# Designing a minibinder against a bacterial molybdenum cofactor carrier

The target was a bacterial molybdenum cofactor carrier protein, or possibly one domain of it. The site was a largely helical surface, flanked by loops and a strand edge, where small hydrophobic patches lay among charged side chains.

Target sequence: MSGDTGAGTLDRVVSGGQTGVDRAALDAAREMGIPFGGWCPRGRRAEDGPIPATYPLRETPSGGYPERTAWNVRDSDGTLVITRGKPRGGTGLTVSLARRAGRPVLVVDLEAGYRVSDARAFLAENDIRVLNVAGPRESETPGIHDEAVGFLRELLS

Starting binder, 65 residues: QEELEELEEELDLELFEGFNPEDKKDMEAFQRTMAKKQKAGQKATDEDFRILIKIIKRMEEREGQ

In silico complex, binder last:
């Protein structure tokens, strides 16, 4: 008997490939056997150098982070933001882009009272098949990669 | 919905604080268009995303980001 809700119908996980939450999403999807990819900037830019080729990301025409962020919002069914505290910087940009474009977005603040079931409900309520995942880079929020992997293992299982 | 709209306004203030009046005017016009589309059950198009990105890039370039 299938007890899966929302997450079991996911076709793909996408992100921008940056350190932190972006990378965690790709790592978790690979671990869980879920197709993954997304858009990264021209040159495969990330704070830790060019994104390794083992991540199957496509490059946007420009090297800017805003374009690839917008393309991942556009080319997904909804966006899950994982953060500690209020979204800021590039994470805040992701939230703003999704909301202004009228796309589903959920912010999970690991410092607040969150529930994985809320994220599962978000996926189901919006019929999300391609999930974009975003959040702070590792240098901004040290430790966030491993925390996001932990959250995503539970969500995607 | 009021809570989501309030959060969106707060995020905008933090992201776009101090941008010039023309960028603010362009963003407000974009938001009015998207509000109409949302009420009509229409999704943002590739053109809509292109416009939004263009406004944001101008604002970021002025801040030296």
């Amino acid at each position: 008997m299938s007890g899966d809700t929302g997450a079991g119908t996911l076709d793909r996980v996408v992100s921008g490939g940056q350190t932190g939450v972006d990378r965690a999403a790709l790592d978790a999807a690979r671990e869980m056997g879920i197709p993954f990819g997304g858009w990264c900037p021209r040159g495969r830019r990330a704070e830790d150098g060019p994104i390794p080729a083992t991540y199957p990301l496509r490059e946007t025409p420009s090297g800017g982070y805003p374009e690839r962020t917008a393309w991942n919002v556009r080319d997904s069914d909804g966006t899950l933001v994982i953060t500690r505290g209020k979204p800021r910087g590039g994470t805040g940009l992701t939230v703003s882009l999704a909301r202004r474009a009228g796309r589903p977005v959920l912010v999970v603040d690991l410092e607040a009272g969150y529930r994985v079931s809320d994220a599962r409900a978000f996926l189901a309520e919006n019929d999300i098949r391609v999930l974009n995942v975003a959040g702070p880079r590792e240098s901004e929020t040290p430790g966030i990669h491993d925390e996001a992997v932990g959250f995503l293992r539970e969500l995607l299982s | 919905q009021e809570e989501l709209e309030e959060l969106e306004e707060e995020l905008d203030l933090e992201l776009f604080e101090g941008f010039n009046p023309e960028d603010k005017k362009d963003m407000e016009a974009f938001q009015r268009t998207m509000a109409k589309k949302q009420k009509a059950g229409q999704k943002a198009t590739d053109e809509d995303f292109r416009i939004l990105i263009k406004i944001i890039k101008r604002m970021e370039e002025r801040e030296g980001q």

All structures and binding effects described here came from computer prediction, and none was measured at the bench. Each mutant was built on and compared with the reference, meaning the best design up to that point. The first reference was the starting binder, which the prediction could not place on the target with confidence. Substitutions always refer to the binder.

## Across the binder's three helices

The first mutant combined D12A in helix 1, A44V in a loop and F49Y in helix 3, and was predicted to bind worse. It removed a charge and enlarged two side chains, but like the reference it had no reliable placement, so contacts could not explain the drop.

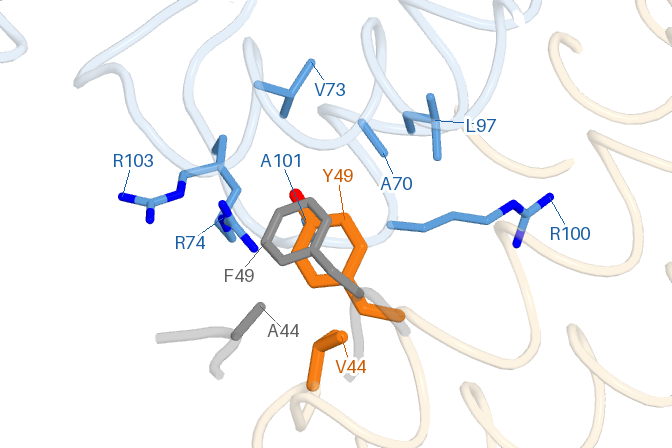
F49Y and A44V near target V73, R74, A101 and R103, with old side chains in gray, new ones in orange and target residues in blue. These views use one predicted model apiece and draw its polar contacts as dashes; a bond that most other predictions lack is treated as absent in the text.

With M34K in helix 2 and I53P in helix 3, predicted binding was reduced, and the binding mode remained uncertain. Proline tends to disrupt a helix and lysine replaced a hydrophobic side chain, so either could have been responsible.

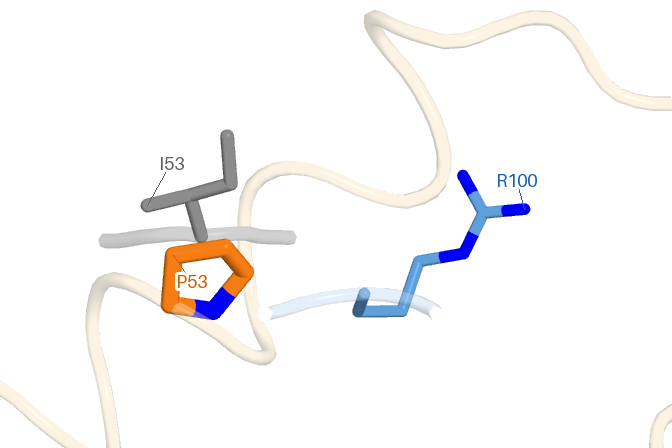
I53P near target R100, with the old binder overlaid on the new pose.

D12E, I56R and E60D together had a negative predicted effect. Two changed only the reach of an acid, while I56R put a charge at a hydrophobic position in helix 3. There was again no dependable interface to interpret.

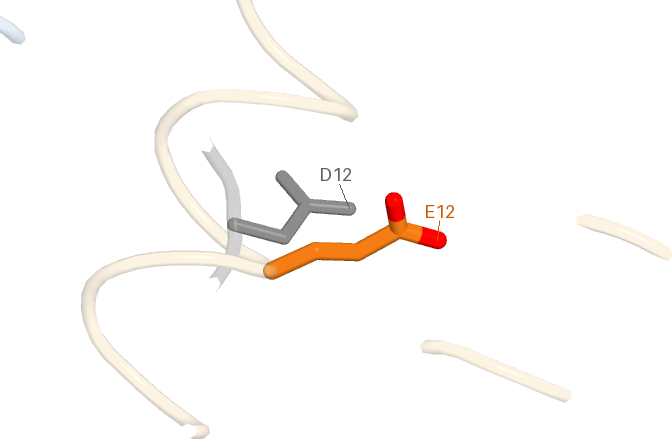
D12E with the old binder overlaid on the new pose, and no target residue near enough to draw.

The mutant carrying M34I and I56V was predicted to bind far better and became the reference. The binder now had a defined position: I34 in helix 2 rested against target A101, and V56 in helix 3 against target P66, A70 and L97. Compact, branched side chains plausibly suited these shallow hydrophobic patches, although neither substitution was tested alone.

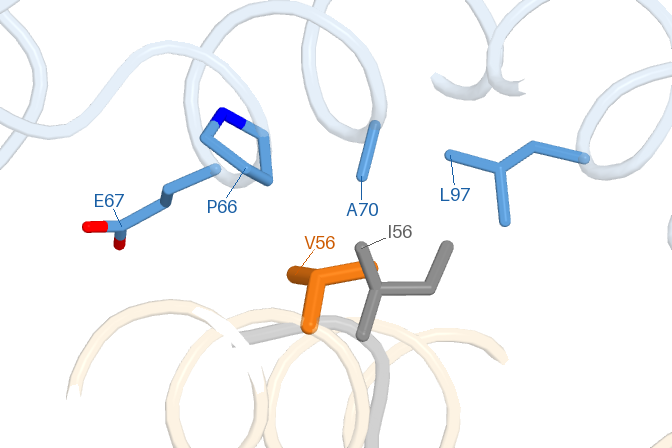
I56V beside target P66, E67, A70 and L97, with the old binder overlaid on the new pose.

## Helices 1 and 2 around target S96, R100 and A101

L15F with M27L was expected to give a much weaker binder. In the reference, L15 in helix 1 touched target S96 and M27 in helix 2 lay against target R100, whereas the mutant could not be placed reliably. The ring may have been too bulky, or leucine less able than flexible methionine to follow the arginine side chain.

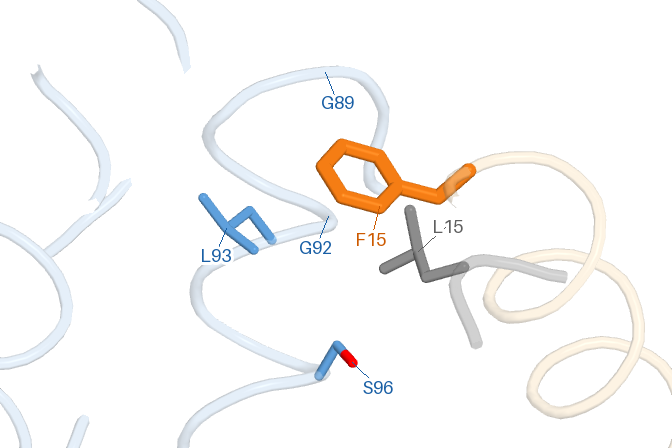
L15F beside target G89, G92, L93 and S96.

F16L and Q65H left predicted binding essentially unchanged, and the reference was kept. Binder F16 had leaned on target R100, a contact that leucine did not maintain, and the binder's C-terminal residue made no lasting contact in either form. Binder L11, Q38 and I53 also lost contacts with target P87, G102 and A70, respectively. The ring at position 16 therefore appeared dispensable.

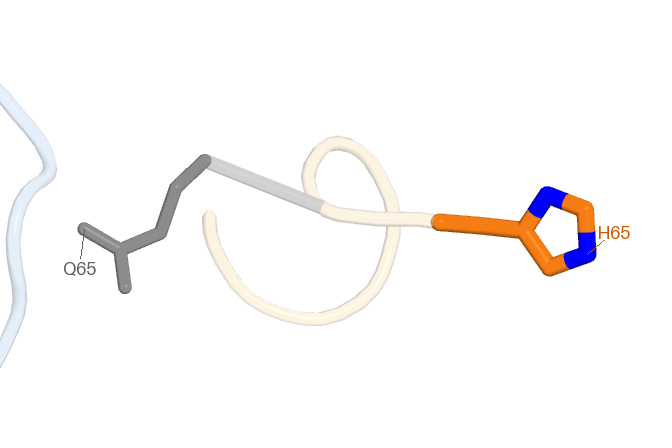
Q65H with the old binder overlaid on the new pose, and no target residue in drawing range.

For L15I plus I34E, predicted binding was sharply reduced. The contacts of binder L15 with target S96 and binder I34 with target A101 gave way to an uncertain placement. A carboxylate is a poor partner for an alanine methyl group, which made I34E a likely cause, but altered branching at position 15 could also have contributed.

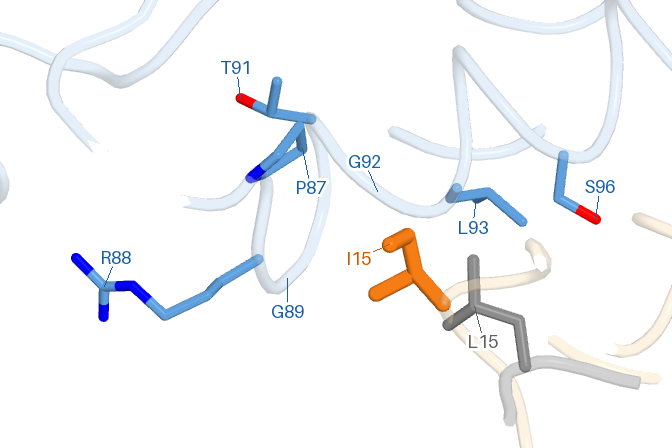
L15I near target G92, L93 and S96, with the mutant overlaid on the earlier design's pose.

## The target's E67, R74 and P87 surfaces

The mutant with E8T and E60L was predicted to bind much more weakly. Binder E8 in helix 1 had formed a salt bridge with target R99. Binder E60 in helix 3 had hydrogen-bonded to target S62 and the E67 backbone while lying against G64, P66 and E67, despite the nearby negative charge. Leucine cannot make those side-chain hydrogen bonds, which may be why no convincing pose survived, though the salt bridge was removed too.

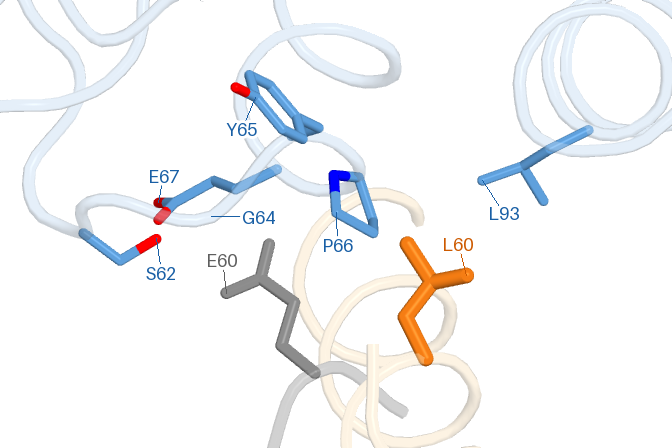
E60L near target S62, G64, P66 and E67, with the mutant overlaid on the earlier design's pose.

E9K and F49Y had a strongly negative predicted effect. Binder E9 in helix 1 had no stable target contact, whereas binder F49 had nestled against target R74, A101 and R103. The mutant lacked a trustworthy placement, possibly because the tyrosine hydroxyl had neither room nor a partner there.

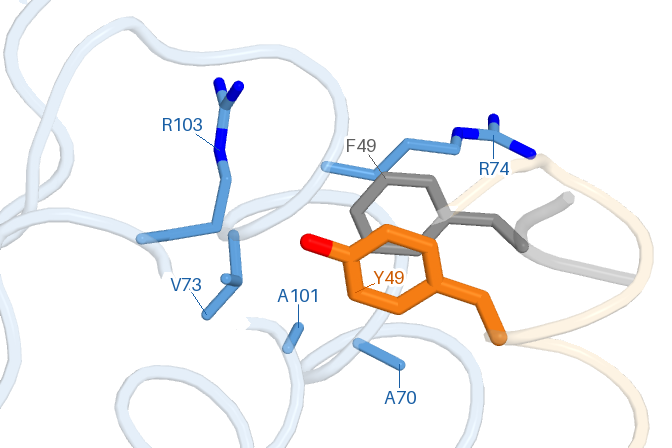
F49Y among target A70, V73, R74, A101 and R103.

L11Y with I53V was predicted to bind far worse. In helix 1, L11 had rested on target P87, but tyrosine only grazed R88. In helix 3, I53 had covered target A70 and W71, while valine met E67 instead, and binder E60 lost its packing against E67. One side chain may have been too large and the other too short.

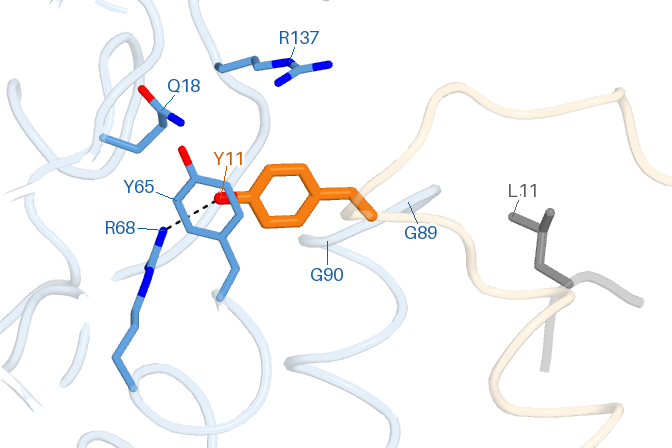
L11Y near target Y65, R68, G89 and G90, with the old binder overlaid on the new pose.

Combining F30E, D46Q and E60D was expected to make a far weaker binder, and the pose became uncertain. F30E replaced a helix 2 ring lying on target A101 with a charge, and E60D shortened the side chain that had reached target S62 and the E67 backbone. D46Q removed a helix 3 acid close to target D75, but any relief of repulsion was apparently outweighed.

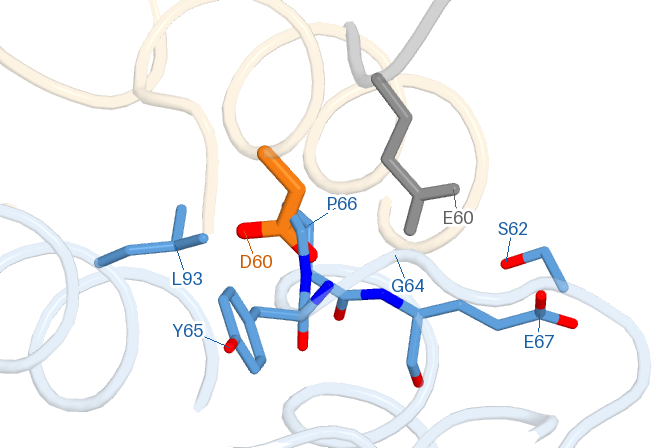
E60D near target S62, G64, P66 and E67, with the mutant overlaid on the earlier design's pose.

Predicted binding was also greatly reduced by E9I with F49Y. Again, an acid with no persistent contact was changed along with the ring that fitted against target R74, A101 and R103, and the placement became unreliable. Getting the same result with lysine and isoleucine at position 9 pointed to F49Y, without isolating it.

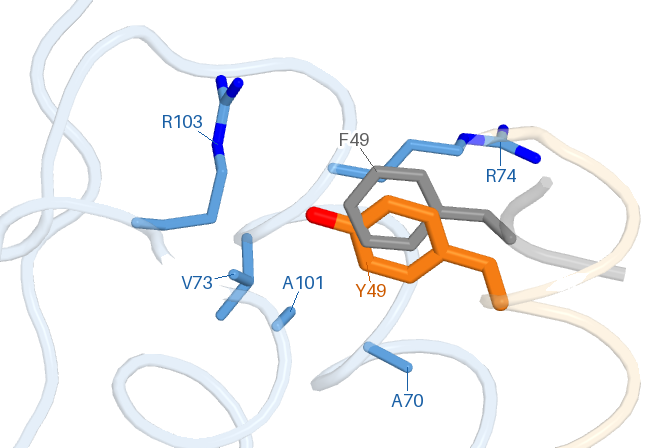
F49Y beside target V73, R74, A101 and R103.

## Helix 1 along target R99, and helix 3 along E67

E3Y and E9R, both in helix 1, improved predicted binding, and this mutant became the reference. Neither glutamate had held a target contact. Y3 only brushed target D109, and R9 sat near the like charge of target R99, so their own contacts explained little. Binder E8 gained packing against target V95 and binder D12 against R100, suggesting that the helix had settled differently.

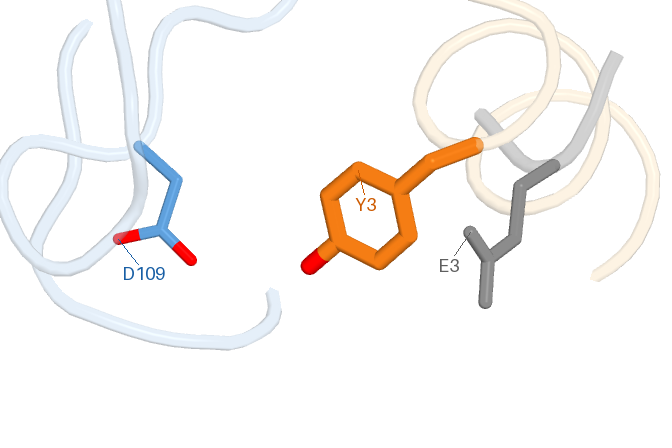
E3Y beside target D109.

The mutant with D26E, Q38V and I53V was predicted to bind worse. In helix 2, position 26 stayed clear of the target, while valine could not keep the hydrogen bond from Q38 to the target G102 backbone. V53 retained target E67 but lost A70 and W71. The binder shifted, gaining a salt bridge from its E10 to target K86 but losing helix 1 contacts with V95 and S96, so the cost could not be assigned to one substitution.

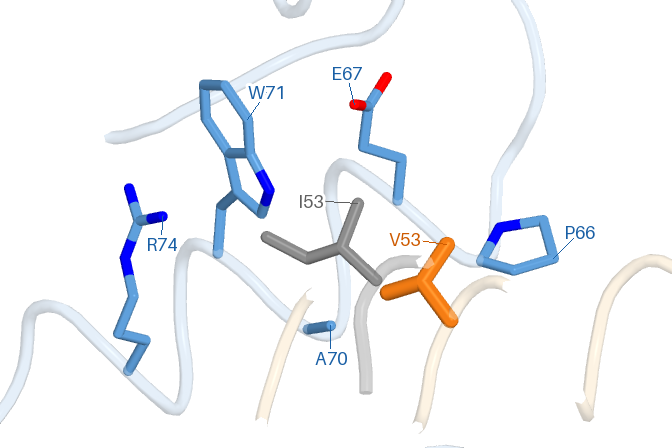
I53V near target E67, A70 and W71.

F16Y paired with I53V had a large negative predicted effect. Y16 did not keep the contact of F16 with target R100, and V53 again held target E67 without A70 or W71. Binder D12 lost contacts with target R100 and binder V56 with A70, although binder L11 gained G92. Since the position 16 ring had already seemed dispensable, the shorter side chain at 53 was the likelier cause.

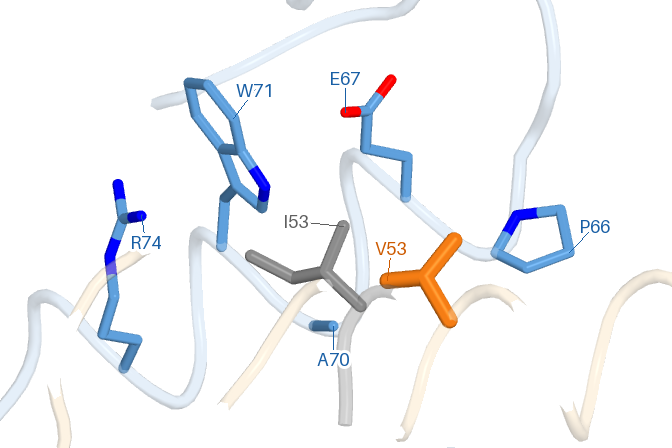
I53V beside target P66, E67, A70, W71 and R74.

The combination of E8T, F16Y and K57R was predicted to bind more tightly and became the reference. In helix 3, K57 had simply lain against target E67, whereas R57 added a salt bridge, plausibly helped by its broad guanidinium group. T8 exchanged the salt bridge with target R99 for a hydrogen bond and gave up V95 and V107, while Y16 again left R100.

Elsewhere, binder E10 paired with target K86, binder Q31 hydrogen-bonded to the R100 backbone, and binder L11 moved from K86 and P87 toward G92. No single substitution could be credited, but E8T and F16Y were evidently tolerated here, which strengthened the suspicion on their earlier partners, E60L and I53V.

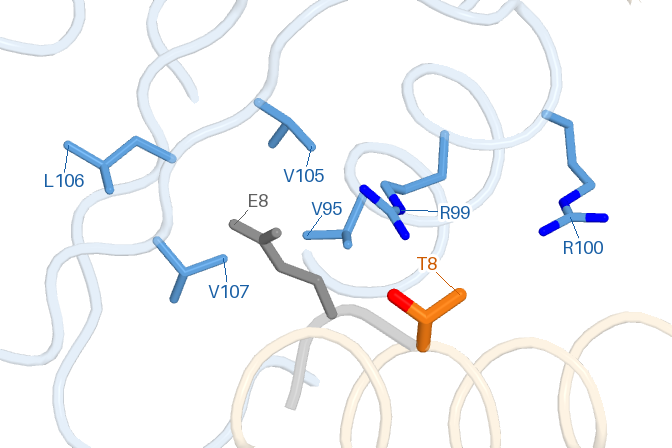
E8T near target V95, R99, R100 and V107.

With E2K in helix 1 and A35E in helix 2, predicted binding was reduced. Neither position engaged the target consistently before or after, so any effect was probably indirect. Binder L11 returned to target K86 and P87, while the salt bridge from binder E10 and the hydrogen bond from binder Q31 to the R100 backbone disappeared.

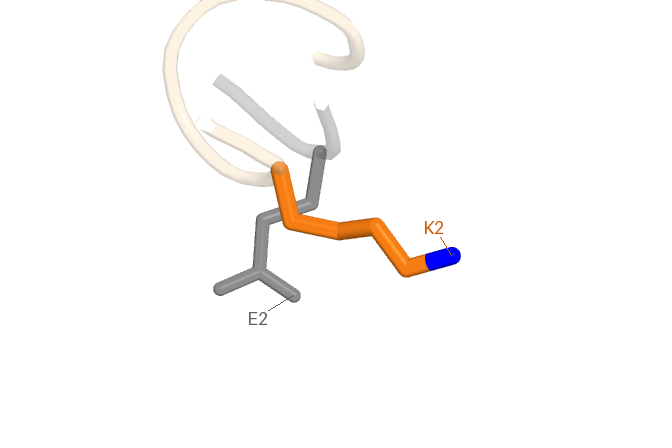
E2K with the old binder overlaid on the new pose, and no target residue close enough to show.

E2K, L4D and E60L together were expected to give a weaker binder. K2 stayed off the target. In helix 1, L4 had lain along target R99, which aspartate hardly reached despite its opposite charge. L60 kept only target P66, losing the hydrogen bonds to S62 and the E67 backbone. Binder F49 and I53 gained target A70, but binder F30 lost A101 and I53 lost W71. The result again suggested that position 60 needed a long polar side chain.

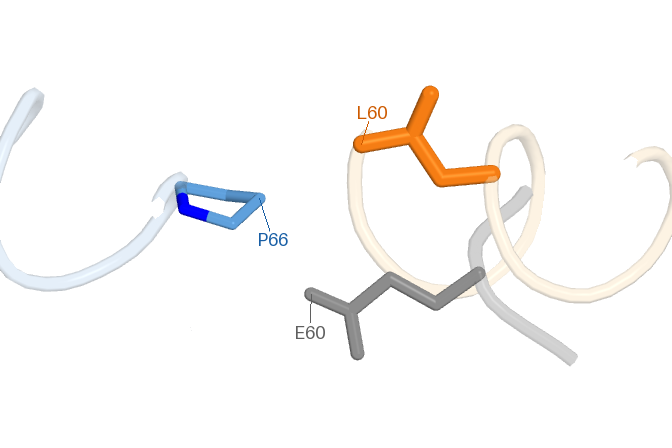
E60L beside target P66, with the old binder overlaid on the new pose.

## The whole interface

The best design carried E3Y, E8T, E9R, F16Y, M34I, I56V and K57R. It was predicted to bind far better than the starting binder, with a confidently modelled interface.

Final binder: QEYLEELTRELDLELYEGFNPEDKKDMEAFQRTIAKKQKAGQKATDEDFRILIKIVRRMEEREGQ

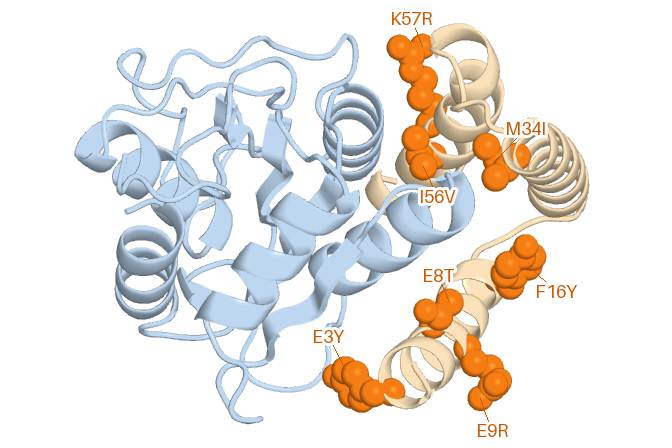
The final complex, with the target in pale blue, the binder in pale orange and side chains that differ from the start as orange spheres.

The predictions favored a hydrophobic center built from binder helices 2 and 3. F30 and I34 covered target A101, and F49 fitted against target V73, R74, A101 and R103. Binder L52 and V56 met target L97, with V56 also on P66, and binder I53 reached W71. Along helix 1, leucines at 4, 7 and 11 lay against target R99, P87 and V107, and G92 and V95, respectively.

Around that center, the favored side chains were polar and had specific partners. Binder E60 hydrogen-bonded to target S62 and the E67 backbone, and binder R57 paired with E67. Binder E10 met target K86, T8 met R99, and D12 and Q31 engaged R100. Position 16 was more permissive.

Because substitutions always came in groups, the warnings are inferences. The predictions most consistently disfavored tyrosine at binder position 49, valine or proline at 53, and aspartate or leucine at 60. They also argued, more tentatively, for keeping L11 and L15 and for keeping charges out of the hydrophobic positions 30, 34 and 56.